Redesigning a minibinder for a HEPN domain protein

The starting design is a 65-residue helical minibinder that lays its first and third helices against a HEPN domain protein from the TACK group. Structures and outcomes here are all model predictions, and experiments might show something different.

Target: MAREFARRAKEDLRSSRVLLENGLYADSVYHAQQAAEKIVKSILLLNDIVVTEQLVASHFVSVVVSRSPDEWSEKLSEIAKDLIDLEKEWLRSRYPMRKFGKLVIPSSLYDLKKAEELYEKAKKILEIVAAYAEEVYGVRLID

Starting binder: MNEAIEEMLETIEEYVNQVDTSDPRLSAKKKEIEAALEAGDLHAATELLDEFFKIEEEVAEEEAQ

Computed backbone of the complex, before any changes:
């Protein structure tokens, strides 16, 4: 189950990159957030925590960061901030969708600079969580 | 970290204040979220917000019928 979330997270990150390269910035940001959400759900599963919520940062902090070995604490805290940033952008993008009663991410919220920044945050989260899972849990989440 | 959490709490508040909460289920859940925000409890606020999303979807489906 955890490896399935991680596989899907890697697919979302790849999709985010392709969309970014093709100027589809809002779609790129959506997949970046999805990648981060899924990789965090995978490490939460390694802690026997099943999360169904779309916003997972509070679980990541309370379960993973707070319980991490000292040598990982700073790195995991840093990506926890990146995860919160991704979740804030995802939440902000929902307002236009809810105002019009449809689930459409507004294309006007993002330019190349912002989409690239959020992509890089998601990539960093995926890489650090994968390294942490391998070193601490002996589980290779990502090839 | 405290700054990031505080910014997220503010972002949640902005979101719920922009939603039409004429439906009593949304209004009641919004009050619960507001209590969690006043307590500075991000974990509670995000769990309640997820429930709020589900209610939003139910209301939207009923209105589309």
């Amino acid at each position: 189950m955890a490896r399935e979330f991680a596989r899907r997270a890697k697919e979302d990150l790849r999709s985010s990159r392709v969309l970014l390269e093709n100027g589809l910035y809002a779609d790129s940001v959506y997949h970046a957030q999805q990648a981060a959400e899924k990789i965090v759900k995978s490490i939460l599963l390694l802690n026997d925590i099943v999360v169904t919520e779309q916003l997972v940062a509070s679980h990541f902090v309370s379960v993973v960061v707070s319980r991490s070995p000292d040598e990982w604490s700073e790195k995991l805290s840093e990506i926890a901030k990146d995860l919160i940033d991704l979740e804030k952008e995802w939440l902000r993008s929902r307002y236009p969708m809810r105002k019009f009663g449809k689930l459409v991410i507004p294309s006007s919220l993002y330019d190349l600079k912002k989409a690239e920044e959020l992509y890089e945050k998601a990539k960093k989260i995926l890489e650090i969580v994968a390294a942490y899972a391998e070193e601490v849990y002996g589980v290779r989440l990502i090839d | 970290m405290n700054e990031a959490i505080e910014e997220m709490l503010e972002t949640i508040e902005e979101y719920v204040n922009q939603v039409d909460t004429s439906d009593p289920r949304l209004s009641a859940k919004k009050k619960e979220i507001e209590a969690a925000l006043e307590a500075g409890d991000l974990h509670a606020a995000t769990e309640l917000l997820d429930e709020f999303f589900k209610i939003e979807e139910e209301v939207a489906e009923e209105e589309a019928q």

Binder helix 1 runs along a target helix, with A4, M8, T11, I12 and Y15 covering the target's stretch from I84 to Y95, and E7 pairing with target K88. From helix 3, H43 and T46 hydrogen-bond to target S58, D50 lies against target E53, F53 meets target W90, L91 and R94, and E56 pairs with target R98. Each candidate changes the binder and is compared with the template, the best design so far.

1. The predicted effect of I12A/E56Q on binding is strongly negative. The candidate cannot be placed reliably on the target, so its contacts are unknown. Alanine shortens a side chain that touched target L91, and glutamine removes the charge that paired with target R98. Either could be responsible, and neither is kept.

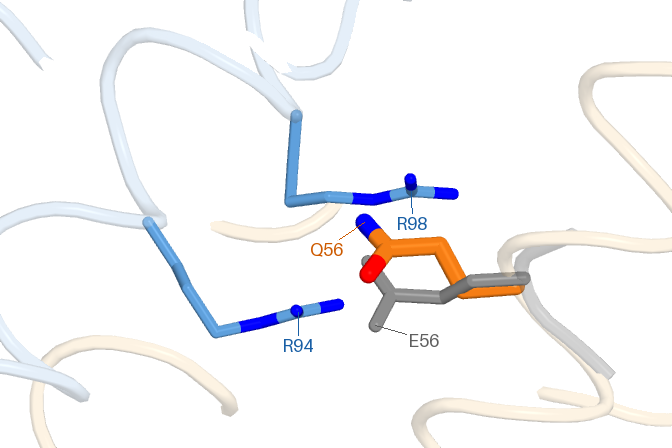
Binder change E56Q near target R94 and R98, overlaid on the template's pose, with the old side chain gray, the new one orange and target residues blue. Only one of the repeated predictions is pictured each time, with dashes for its possible hydrogen bonds; the text follows the consensus of the predictions, so the two can differ.

2. The computed call for T11E is a large loss of binding, again without a dependable pose. Binder T11 sits against target K88 and L91. A lysine neighbor might seem to invite an acid, but the likelier reading is that this spot is too enclosed for a carboxylate, which is costly to strip of water. The template keeps threonine.

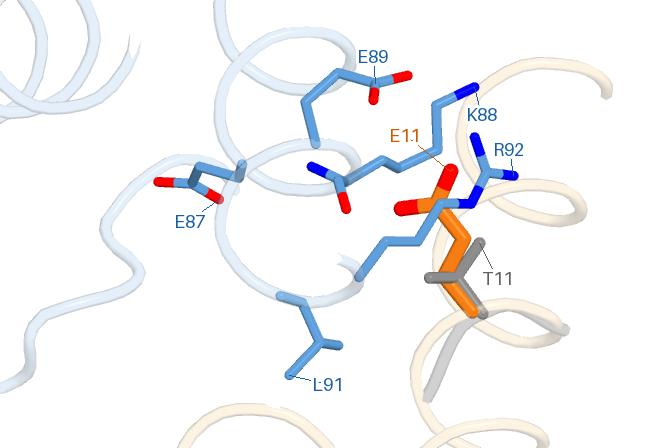
T11E overlaid on the template's pose, among target E87, K88, E89, L91 and R92.

3. L42F is predicted to stabilize binding and becomes the template. Leucine only grazes target S58, whereas phenylalanine reaches target A57, S58 and I84. The ring probably fills spare room between two target helices. Elsewhere, binder D50 gains a hydrogen bond to the backbone of target Q54, while binder E56 loses its salt bridge to target R98 and binder M1 leaves target S77.

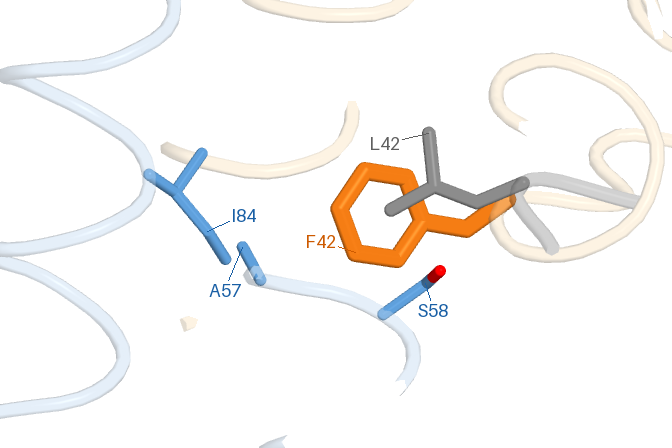
L42F beside target A57, S58 and I84.

4. M1L is essentially binding-neutral in the model. Methionine touches target V61, K81 and I84, and leucine touches V61, A80 and K81, so one hydrophobic side chain seems to stand in for the other. The salt bridge from binder E56 to target R98 returns without a clear overall benefit. The template is unchanged.

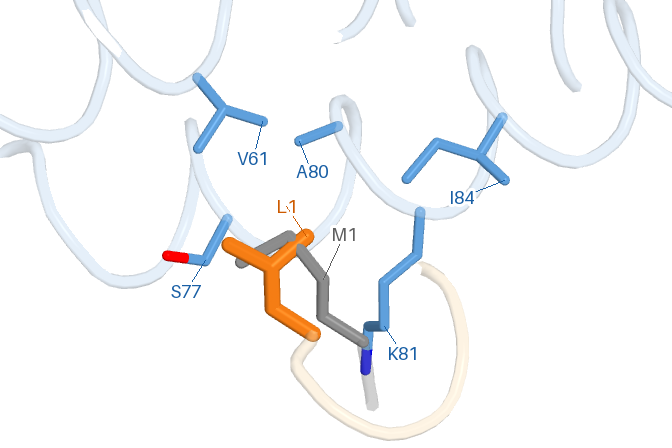
M1L with target V61, S77, A80, K81 and I84.

5. With E7Y, the binder is expected to grip the target far less well. Glutamate pairs with target K88, although it sits near the acidic target D85. Tyrosine gives up that pairing, lies against target K81, I84 and D85, and hydrogen-bonds to D85. The pose shifts, separating binder A4 from target I84 and binder M8 from target E87. The ring appears too bulky for the original seating, and the change is dropped.

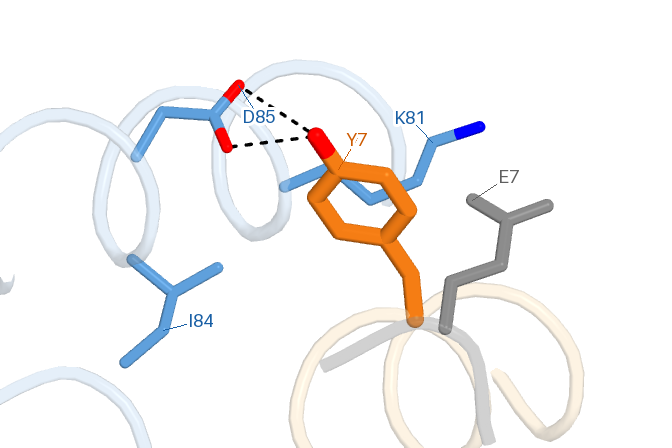
E7Y near target K81, I84 and D85, with the old binder superposed on the new pose.

6. The M1E candidate is modelled as engaging the target less strongly than the template does. Glutamate keeps contact with target K81 but lets go of V61 and I84. Together with the leucine result, this suggests that the patch prefers a nonpolar partner despite the lysine. Methionine stays.

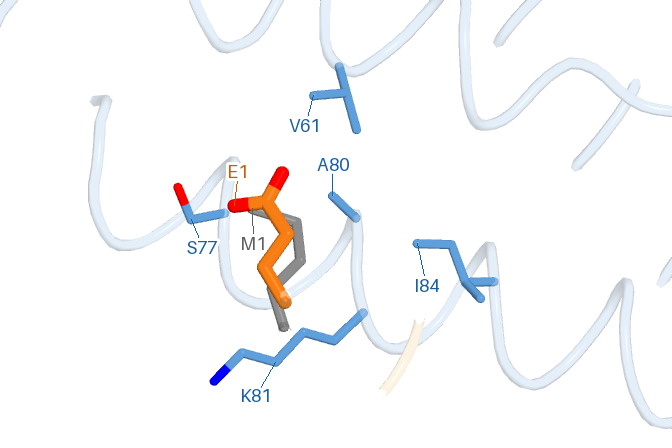
M1E with target V61, S77, A80, K81 and I84.

7. V19R/E63K has a strongly negative predicted effect on binding, and no trustworthy pose emerges. Neither original residue holds a consistent contact with the target, so the contacts do not explain this. Extra positive charge may be unwelcome on an already basic target face, or the binder itself may be disturbed. Both changes are discarded.

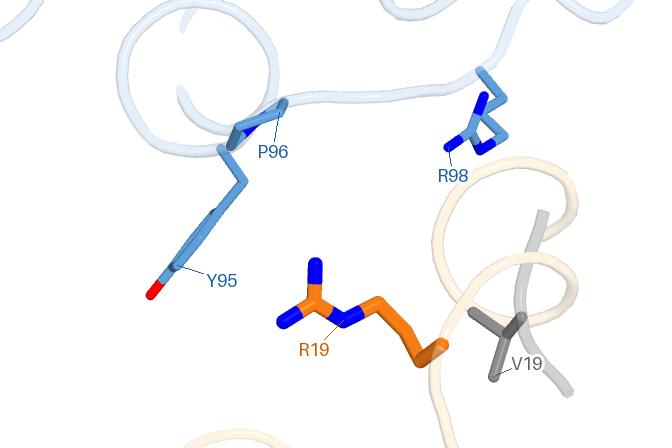
V19R near target Y95, P96 and R98.

8. For T11L/F53I, the predicted call is little change in binding. Binder L11 touches target K88, L91 and R92, just as threonine does. Binder I53 keeps target W90 and R94 but loses the ring's contacts with L55 and L91. Both changes may be tolerated, or a gain at one may offset a loss at the other. The template stands.

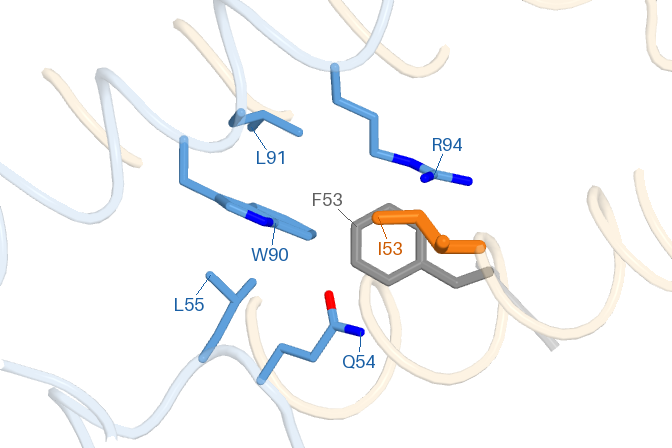
F53I among target Q54, L55, W90, L91 and R94.

9. D50K comes out as stabilizing in the prediction and is carried forward. Aspartate put an acid against target E53. Lysine forms a salt bridge with it, keeps the hydrogen bond to the backbone of target Q54, and adds both contact and a backbone hydrogen bond with target L55. Binder K54 now pairs with target E53 too, although binder T46 loses its bond to target S58. A long, positive side chain seems well matched to this loop's acid and carbonyls.

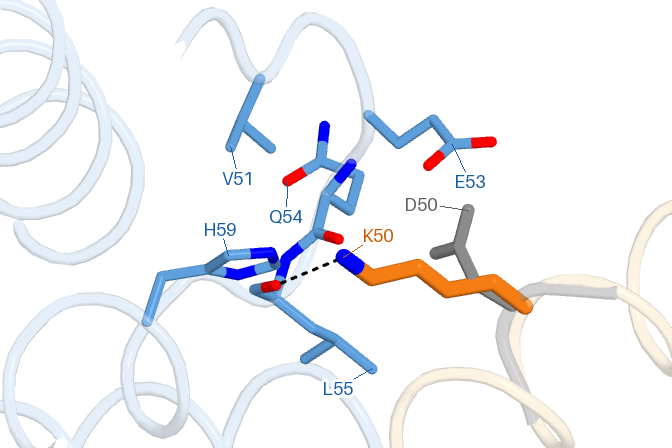
D50K beside target V51, E53, Q54, L55 and H59.

10. M1L, now on the template carrying K50, is predicted to be binding-neutral. Leucine keeps methionine's contacts with target V61 and A80 and adds K81, while farther along the binder Q18 and V19 come away from target Y95. With no clear net advantage, methionine remains.

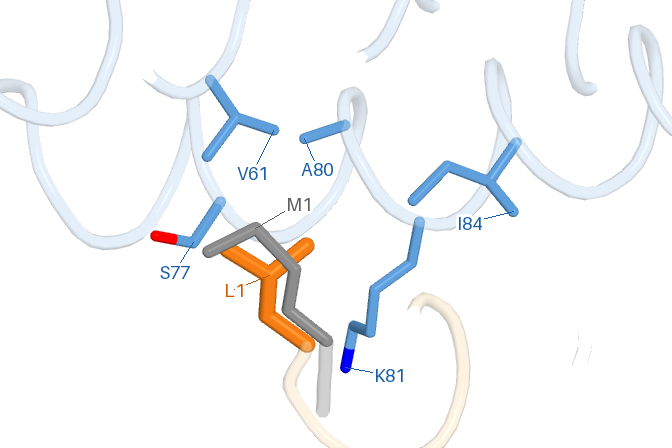
M1L in the K50 background, with target V61, S77, A80, K81 and I84.

11. With K54E/A60R, the modelled grip is much poorer, and the binder's position becomes uncertain. Judging from the template, E54 would face target E53 where lysine made a salt bridge, and R60 would approach target R98, which alanine only brushes. Repulsion is plausible at both sites, but their shares cannot be separated. Neither change is retained.

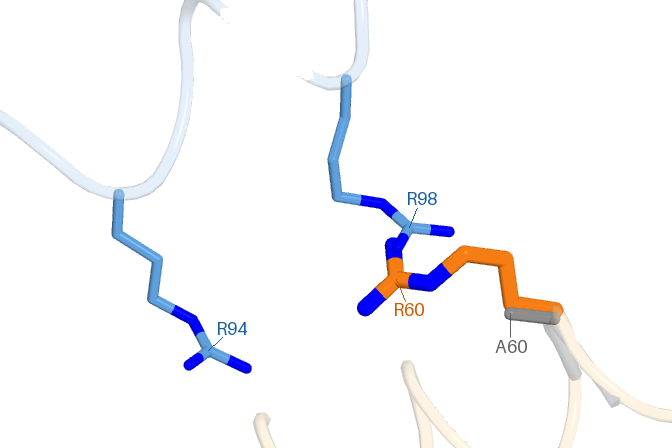
A60R overlaid on the template's pose, near target R94 and R98.

12. The E7R candidate is predicted to engage the target far less strongly than the template. Arginine gains a salt bridge to target D85, but replaces the one to target K88 with a meeting of positive charges. Like tyrosine, it reaches D85 without benefit, which suggests that bulk here, or losing K88 as a partner, costs more than D85 repays. It is not adopted.

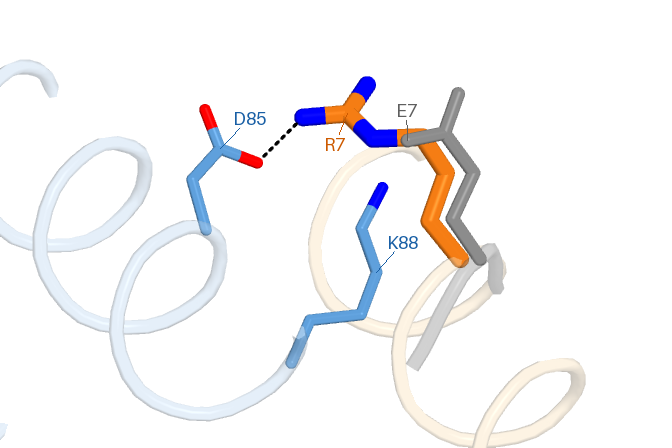
E7R with target D85 and K88.

13. The computed effect of E7S/A60E on binding is positive, and the pair enters the template. Binder S7 hydrogen-bonds to target K88 without holding an acid near target D85. Binder E60 forms a salt bridge with target R98, which alanine scarcely reached. Both make chemical sense, but neither is tested alone, so the credit belongs to the pair.

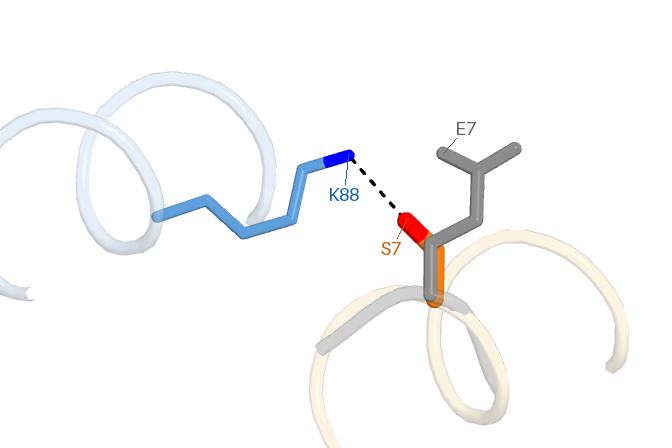
E7S beside target K88.

14. Reverting with F42L is called a large loss in predicted binding. Leucine gives up target A57 and I84 and merely skims S58. Binder M1 also slips from target V61 and A80 toward K81, and binder K50 loses its bond to the backbone of target Q54. The ring may therefore help seat other parts of the interface, and it stays.

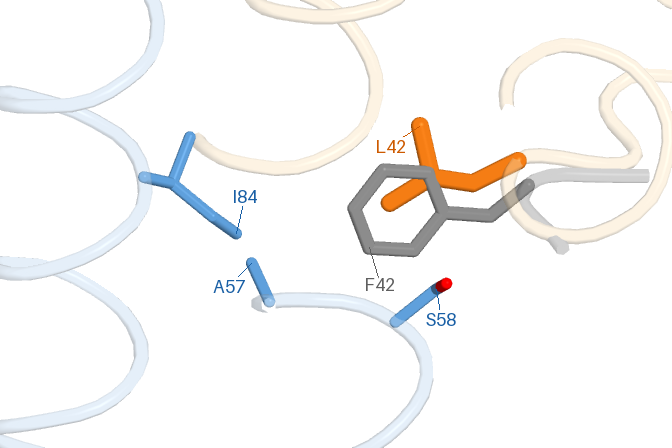
F42L beside target A57, S58 and I84.

15. Y15F/E47Q is predicted to be strongly destabilizing for binding. Binder F15 still touches target L91 and Y95 but loses tyrosine's contact and hydrogen bond with R94. Binder Q47 removes a negative charge near target E53, yet makes only glancing contact with S58 and H59. The salt bridge from binder E60 to target R98 also goes, as do the contacts of binder V19 with target Y95 and binder F53 with target L55. The missing hydroxyl is a reasonable suspect, though it is not isolated. Neither change is kept.

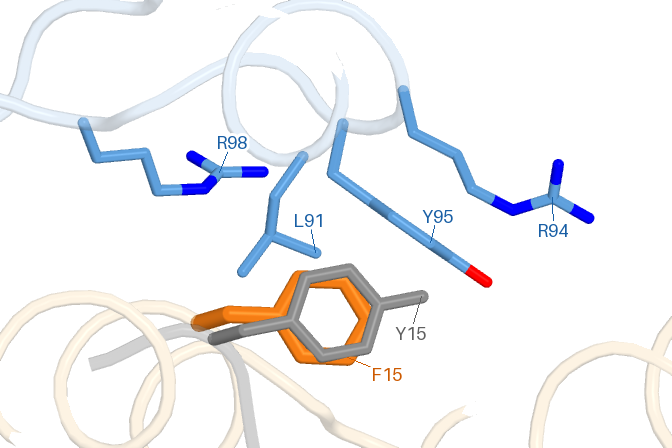
Y15F among target L91, R94, Y95 and R98.

16. T11V/E14K is about neutral for modelled binding, so the template holds. Valine, close to threonine in shape, keeps the contacts with target K88, L91 and R92, suggesting that the hydroxyl is dispensable. Binder E14 only brushes target R92, and lysine there finds no lasting partner.

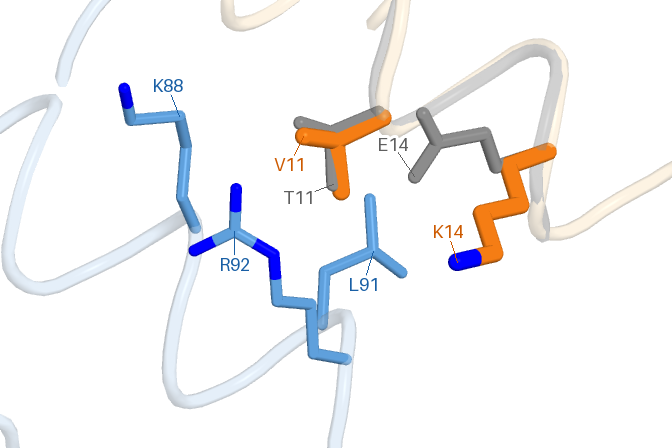
T11V/E14K near target K88, L91 and R92.

The best design overall is candidate 13, carrying E7S/L42F/D50K/A60E. It is predicted to bind far better than the start, with a confidently modelled interface.

Final binder: MNEAIESMLETIEEYVNQVDTSDPRLSAKKKEIEAALEAGDFHAATELLKEFFKIEEEVEEEEAQ

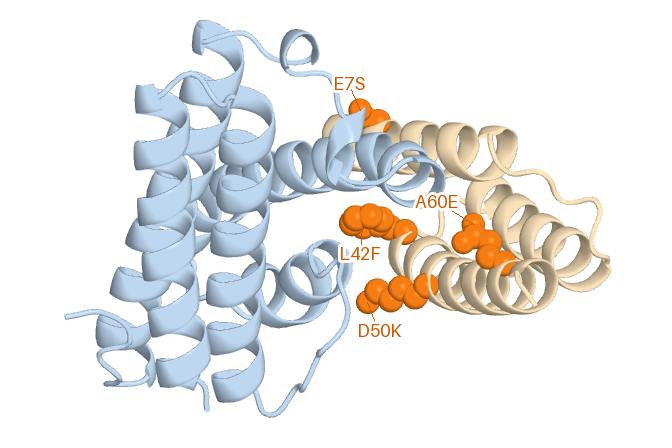
The final complex, with the target pale blue, the binder pale orange and side chains that differ from the start as orange spheres.

The predictions favor a largely nonpolar center, with binder M8, I12, Y15, L49 and F53 covering the target surface around I84, W90, L91 and Y95. The best-supported single choice is phenylalanine at binder position 42, against target A57, S58 and I84. Position 1 does best with methionine or leucine. Position 11 appears to accept threonine, valine or leucine, but not glutamate. Tyrosine is the safer choice at 15, where it can hydrogen-bond to target R94.

Around that center, the predictions favor matching local charge: lysines at binder positions 50 and 54 for target E53, and glutamates at 56, 57 and 60 for target R94 and R98. Of these, only K50 is tested alone. At binder position 7, they lean toward a small polar residue that can bond to target K88. They argue against bulky side chains at 7, acids on the nonpolar contacts at 1 and 11, and, more tentatively, added positive charge near target R98.